Substitutions in an antibody Fv against a putative transcriptional regulator

The target is a putative transcriptional regulator from Bacillota.

Target sequence: MQKRRNFFSACRKKKGKQKEVAKDLGISEVYVRMIENGTFNPGRDLMFKMSRYFDEPIEILFPDLYGSREKH

Starting heavy chain (HC) and light chain (LC), each numbered sequentially: VH: EVQLVESGGGLVRPGRSLRLSCTVSGFTFSDYMMSWVRQAPGKGLEWISFIMNKLDSYTKEYAASVKGRFTISRDDSKNIAYLQMNSLKTEDTAVYYCTRVDLEGPGANVNTGMDVWGQGTTVTVSS VL: DIQMTQSPSSLSASVGDRVTITCRTSQDTTGVIAWYQQKPGKAPKLLIFDISKLATGVPSRFSGSGSGTVFTLTISSLQPEDFAAYYCQQLQNSQFTFGQGTRLEIK

This is the structural model for those sequences.
Amino acid sequence: MQKRRNFFSACRKKKGKQKEVAKDLGISEVYVRMIENGTFNPGRDLMFKMSRYFDEPIEILFPDLYGSREKH
Amino acid sequence: EVQLVESGGGLVRPGRSLRLSCTVSGFTFSDYMMSWVRQAPGKGLEWISFIMNKLDSYTKEYAASVKGRFTISRDDSKNIAYLQMNSLKTEDTAVYYCTRVDLEGPGANVNTGMDVWGQGTTVTVSS
Amino acid sequence: DIQMTQSPSSLSASVGDRVTITCRTSQDTTGVIAWYQQKPGKAPKLLIFDISKLATGVPSRFSGSGSGTVFTLTISSLQPEDFAAYYCQQLQNSQFTFGQGTRLEIK
Repeated sequence: MQKRRNFFSACRKKKGKQKEVAKDLGISEVYVRMIENGTFNPGRDLMFKMSRYFDEPIEILFPDLYGSREKH
Repeated sequence: EVQLVESGGGLVRPGRSLRLSCTVSGFTFSDYMMSWVRQAPGKGLEWISFIMNKLDSYTKEYAASVKGRFTISRDDSKNIAYLQMNSLKTEDTAVYYCTRVDLEGPGANVNTGMDVWGQGTTVTVSS
Repeated sequence: DIQMTQSPSSLSASVGDRVTITCRTSQDTTGVIAWYQQKPGKAPKLLIFDISKLATGVPSRFSGSGSGTVFTLTISSLQPEDFAAYYCQQLQNSQFTFGQGTRLEIK
């Protein structure tokens, strides 16, 4: 059910290592890792911050959270 | 030397409220995620809630069985974690454990082990 | 909903035996598995974290392995103090989840 967020992972790798991206976002490295792995879901404010940081829509970064709500 | 000590358990009637405290010592409390786990008499372990540290905005989560009724919080200056339990039900009768979670781990994996547990405090919800 | 199912629910074994306890998740997950030991009247104690890593002070006769949906805890040579309840646990979808437990008894 919960799926790894492969597009998020690709975007993150373009920006740097998990530690560097965590510093840029002002959160822990483990929180970035949990979000990237699909283990954890970011809150609304962090989700939009990540969308701006990666310059990608939230539905593309988090398809497991937004893509599935519109499908039947 | 590392210790978690729960307090605040007792006997209460259904519909009432109770606040549990978890006092910590022997480590830097502000570095860790904290969690509550309960165990009903003769039953297995049930996770209740966690709260992340300040760096991760004190992000909180709850099990579905308690969401909307229980509130987790922490006071890093006092080294105390709290569980506010409202609208208690007989099904909430359990030993409640405070736990420490060290999320830091190697590589691509996350350490999700609860490496320190308190002795527990008993909550009995009965008419 | 991710569920964790342990097998067996109970097990009788002798000192010196090799035993294996299995934890199965209901779906393929990226969660990380931990294992706990609990003796009667006591708080649980962490044995294994990150699928296979021993917690501090845990004897080397305990080991963990697995991937995908199936994970195992193995005790290579049972000691008298190993008779206890055992639980697996993961964090997935922002939820900690425990297996229902396995009771290991002396034969």

All structures and outcomes described here are model predictions, with no experiment behind them.

The first mutant, S to A at LC position 94 in CDR-L3, is a far poorer predicted binder than the start. The serine lies against target F40 and hydrogen bonds to the backbones of target T39 and N41. The mutant yields no reliable structure, but losing the hydroxyl that bonds to N41 is a plausible cause. The start remains the working design.

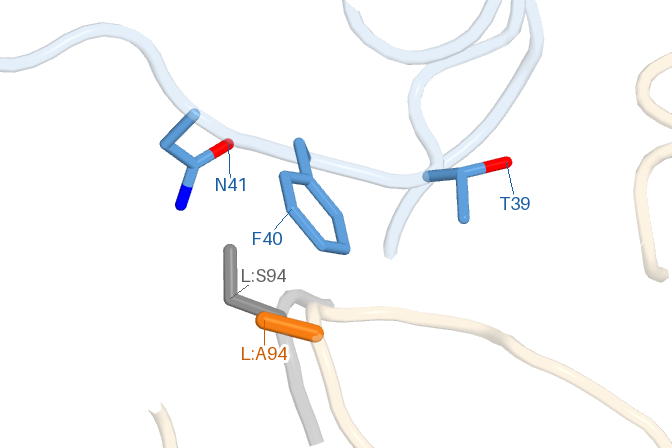
LC S94 (gray) to A (orange), with target T39, F40 and N41 (blue). In every panel, a dashed line is a polar contact in that particular model; the description keeps to bonds found in a majority of the models.

Combining V to I at HC position 110 in CDR-H3 with L to G at LC position 91 in CDR-L3 gives a better predicted binder. Isoleucine keeps valine's contacts with target R33 and M34 but leaves V30, while glycine gives up most of leucine's contact with target T39. HC L103 and LC F96 now reach target F40, and the HC N109 backbone bonds to target R33. The loops may settle more snugly, though neither substitution can be credited alone. Both enter the working design.

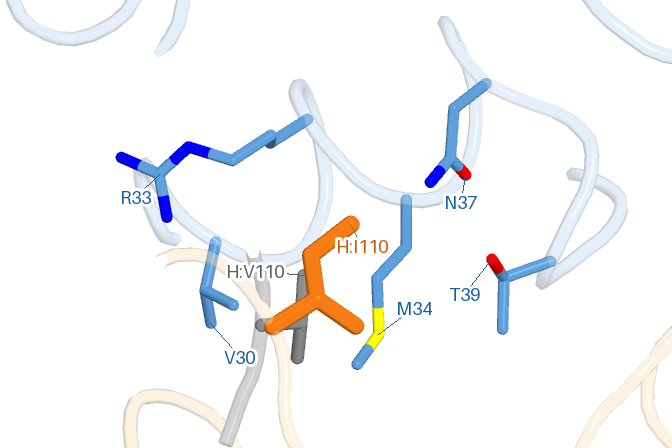
HC V110 to I, with target V30, R33, M34, N37 and T39.

N to D at HC position 109 in CDR-H3 leaves predicted binding about the same. Either residue bonds to target R33 through its own backbone, which may explain why the added negative charge brings no clear gain. Asparagine stays.

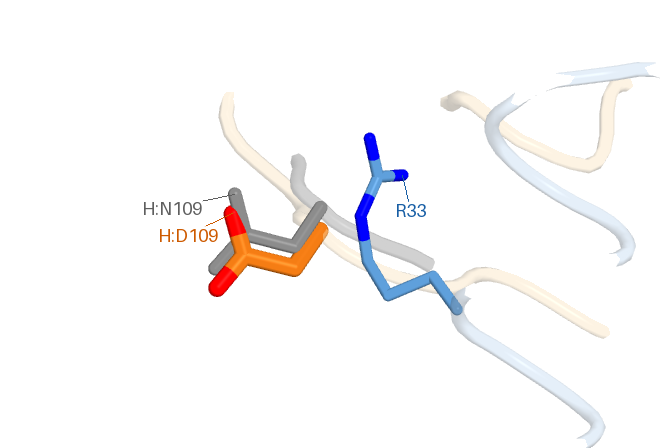
HC N109 to D, with target R33.

N to S at LC position 93 in CDR-L3 is neither favored nor disfavored by the calculation. Serine keeps the backbone hydrogen bond with target T39 and makes one with G38, but lacks asparagine's bond to target N41. That side-chain bond seems dispensable. The working design is unchanged.

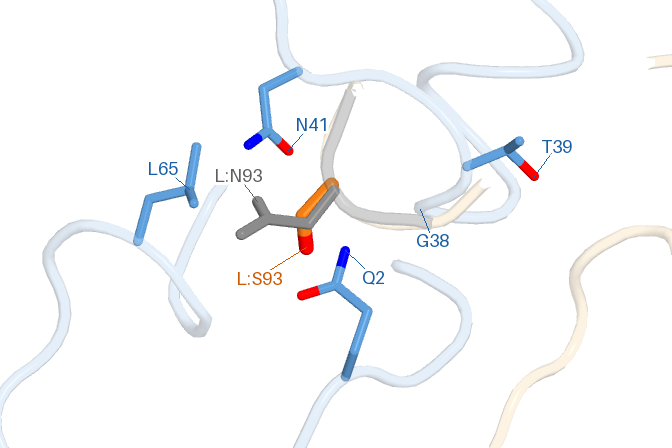
LC N93 to S, with target G38, T39 and N41.

With L to R at HC position 103 in CDR-H3, the mutant is a better predicted binder. Both residues rest against target V30, M34 and F40, so the contacts do not explain the gain. Arginine's long, flexible stem can cover nonpolar surface while its charged tip stays in water, which may suit this site. It is carried forward.

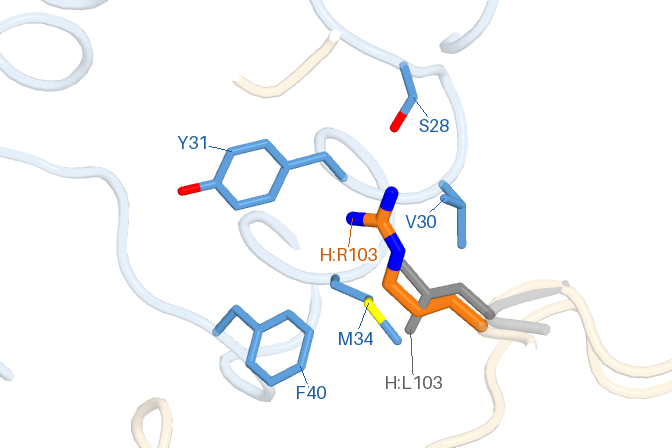
HC L103 to R, with target V30, M34 and F40.

The next mutant pairs T to I at LC position 30 in CDR-L1 with S to N at LC position 94, and the calculation favors it. Where threonine touched target N37, the larger isoleucine spans K3, N37 and G38. Asparagine loses serine's backbone bond with target T39 but keeps the F40 contact and the bond to the N41 backbone, and also packs against N41. LC V32 and Q92 settle onto target T39, while HC E104 comes near the similarly charged target E29. Either substitution could drive the gain, and both join the working design.

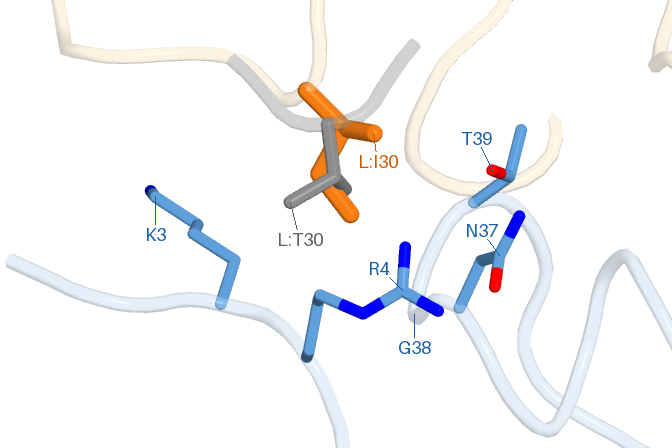
LC T30 to I, with target K3, N37 and G38.

D to N at HC position 56 in CDR-H2, together with F to M at LC position 96 in CDR-L3, is strongly disfavored. The aspartate hydrogen bonds to the backbone and side chain of target S28 and touches Y31, while the phenylalanine meets target F40. The mutant cannot be placed with confidence. A weaker hydrogen bond acceptor, a lost aromatic ring or both could be responsible, and neither substitution is kept.

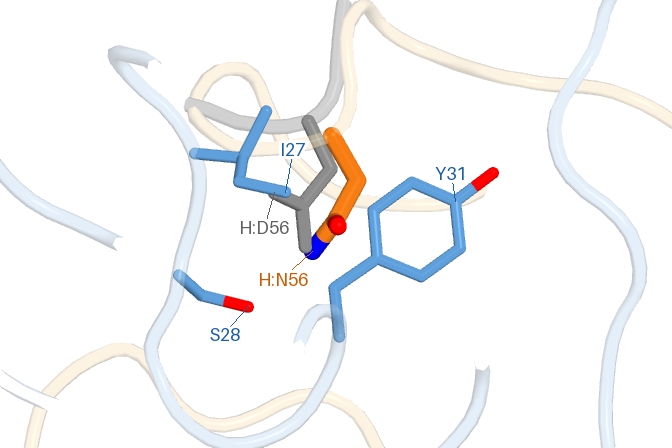
HC D56 to N, overlaid on the working design's pose, with target I27, S28 and Y31.

R to I at HC position 103 makes a much poorer predicted binder. Arginine at this stage covers target V30 and M34, whereas isoleucine reaches only V30. HC D56 gains contact with target S28, but HC M52 leaves target F40 and HC N109 loses its bond to target R33. Since leucine reached M34, the trouble is probably isoleucine's branching near the backbone more than its lack of charge. Arginine stays.

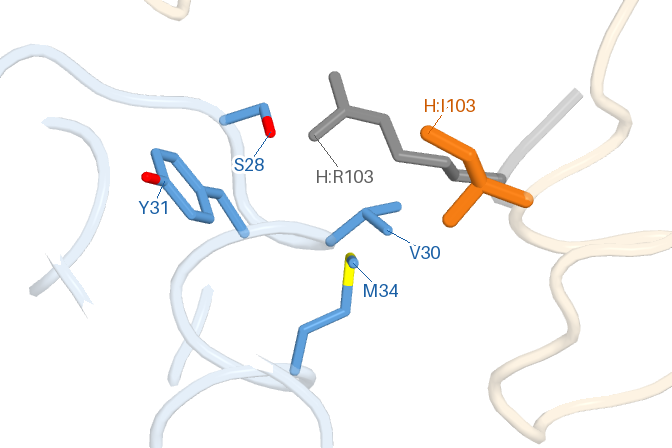
HC R103 to I, with target V30, Y31 and M34.

M to R at HC position 52 in CDR-H2, plus V to A at LC position 32 in CDR-L1, is heavily disfavored by the calculation. Methionine lies against the rings of target Y31 and F40, and valine against target T39. No dependable complex emerges. Burying a charge beside those rings may be costly, as may shortening the valine. The pair is dropped.

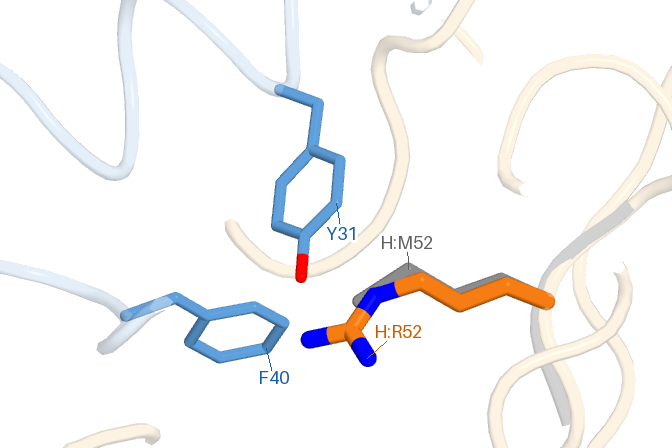
HC M52 to R, overlaid on the working design's pose, with target Y31 and F40.

Changing N to Y at LC position 94 produces a far poorer predicted binder, and it is discarded. Asparagine fits against target F40 and N41 and bonds to the N41 backbone, while the tyrosine mutant has no convincing bound arrangement. Taken with serine and alanine, this suggests that the site needs a hydrogen bonding group on a compact side chain.

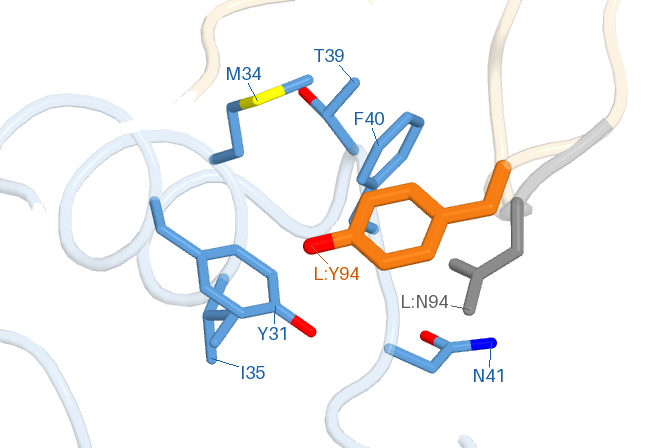
LC N94 to Y, overlaid on the working design's pose, with target T39, F40 and N41.

V to I at LC position 32 is strongly disfavored by the calculation. Both side chains touch target T39, and LC D28 gains a contact with target M1, so the contacts offer no clear explanation. There may be little room for the extra carbon. Valine is retained.

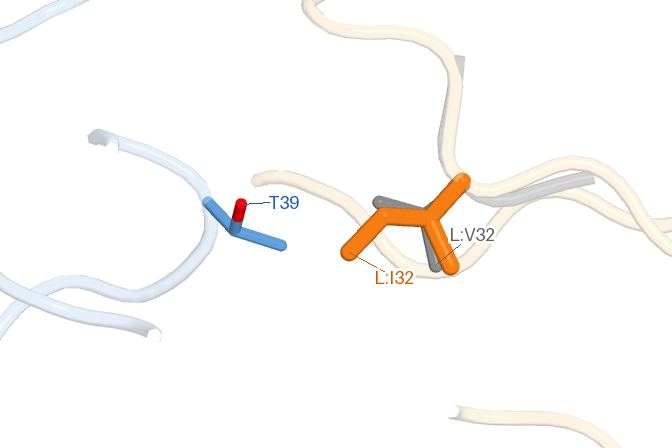
LC V32 to I, with target T39.

A mutant carrying R to G at HC position 103 and G to K at LC position 91 is a much poorer predicted binder, with no trustworthy model of its complex. Glycine removes the side chain that covered target V30 and M34. Lysine adds bulk and charge where LC G91 only grazed target T39 and F40. Either could upset the fit, and the working design takes neither.

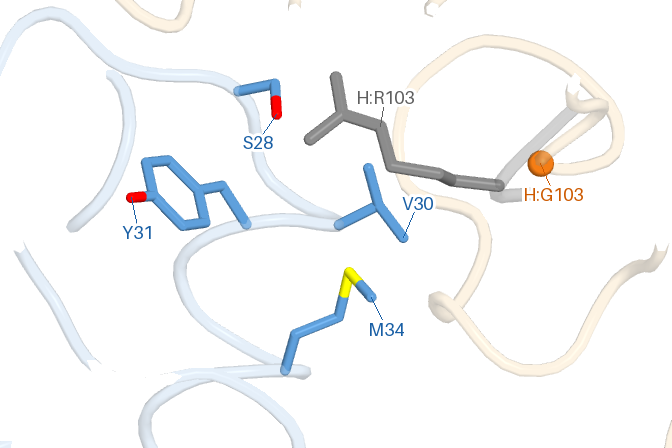
HC R103 to G, overlaid on the working design's pose, with target V30, Y31 and M34.

N to T at LC position 93 gives a poorer predicted binder. Threonine preserves the backbone bond with target T39 and adds contact with target Q2, and HC E104 is no longer close to target E29. None of this looks harmful. As serine was tolerated earlier, threonine's branch may strain the loop. Asparagine remains.

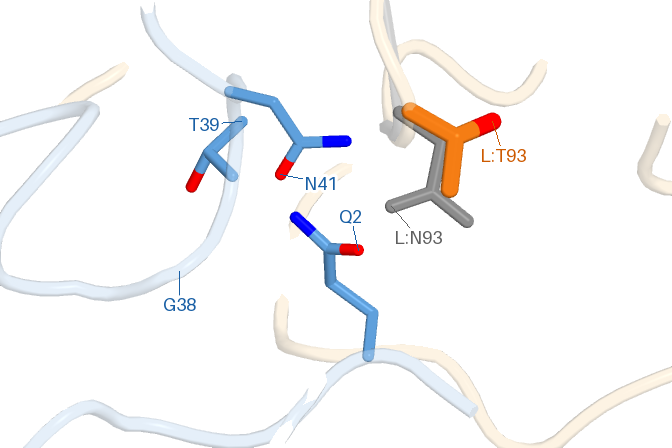
LC N93 to T, with target Q2, G38, T39 and N41.

D to R at LC position 28 in CDR-L1 is disfavored. The aspartate's backbone hydrogen bond to target K3 gives way to an arginine contact with target M1. A positive charge may sit less comfortably near that lysine, shifting the loop. The substitution is not adopted.

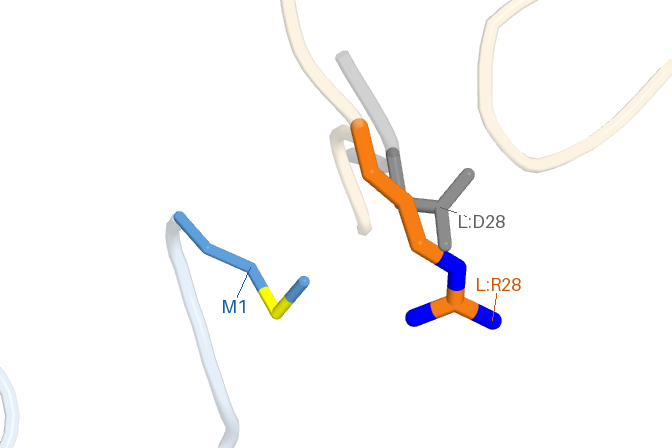
LC D28 to R, with target M1.

Q to R at LC position 27 with V to S at LC position 32, both in CDR-L1, yields a far poorer predicted binder. Glutamine only brushes target K3, and arginine only Q2, while serine loses valine's contact with target T39. HC M33 also leaves target F40, and HC N109 loses its bond to target R33. The missing valine seems the likelier cause, though the pair cannot be separated. Neither is kept.

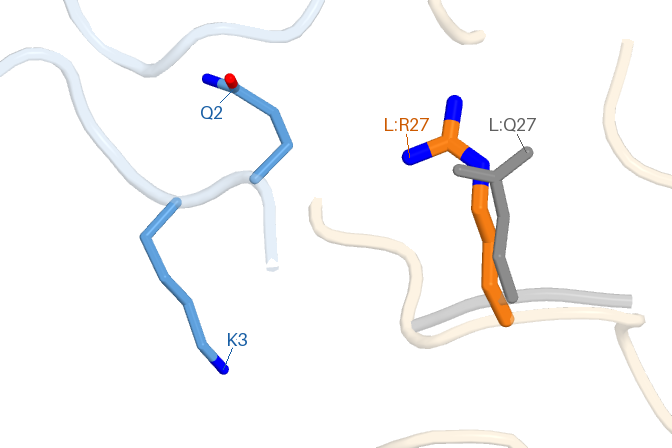
LC Q27 to R, with target Q2 and K3.

The best design overall differs from the start by R at HC position 103, I at HC position 110, I at LC position 30, G at LC position 91 and N at LC position 94. It is a far better predicted binder, with a confidently modelled interface.

Final sequences: VH: EVQLVESGGGLVRPGRSLRLSCTVSGFTFSDYMMSWVRQAPGKGLEWISFIMNKLDSYTKEYAASVKGRFTISRDDSKNIAYLQMNSLKTEDTAVYYCTRVDREGPGANINTGMDVWGQGTTVTVSS VL: DIQMTQSPSSLSASVGDRVTITCRTSQDTIGVIAWYQQKPGKAPKLLIFDISKLATGVPSRFSGSGSGTVFTLTISSLQPEDFAAYYCQQGQNNQFTFGQGTRLEIK

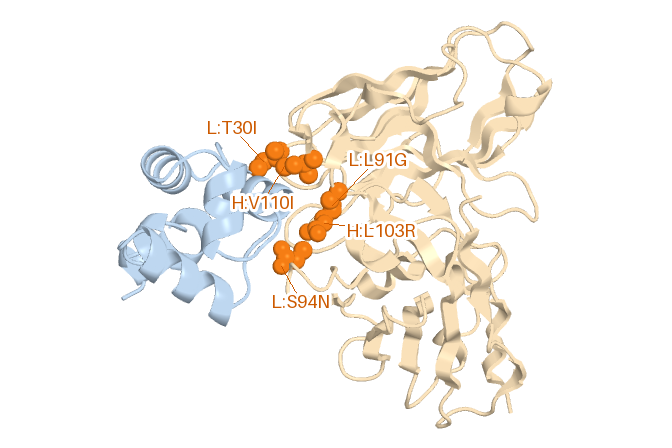
The final complex, with the target pale blue, the binder pale orange and the side chains that differ from the start as orange spheres.

The predictions favor a binder that surrounds target F40 with largely nonpolar side chains, here HC M33, F50, M52 and T112 and LC F96. Along the target helix bearing V30, R33 and M34, they prefer a long, flexible residue at HC position 103, with arginine ahead of leucine and far ahead of isoleucine. They also favor a compact hydrogen bonding residue at LC position 94 for the target N41 backbone, and valine at LC position 32 against target T39. Isoleucine at HC position 110 with glycine at LC position 91, and isoleucine at LC position 30 with asparagine at LC position 94, are supported only as pairs.

The favored design keeps the hydrogen bonds from HC D56 to target S28, and those from the backbones of HC N109, LC N93 and LC D28 to target R33, T39 and K3, respectively. The calculation disfavors alanine or tyrosine at LC position 94, isoleucine at LC position 32, arginine at LC position 28, and branching next to the backbone at HC position 103 or LC position 93. Replacing HC M52, HC D56 or LC F96, shrinking LC V32 or HC R103, or putting lysine at LC position 91 also looks risky, though each is seen only alongside another substitution.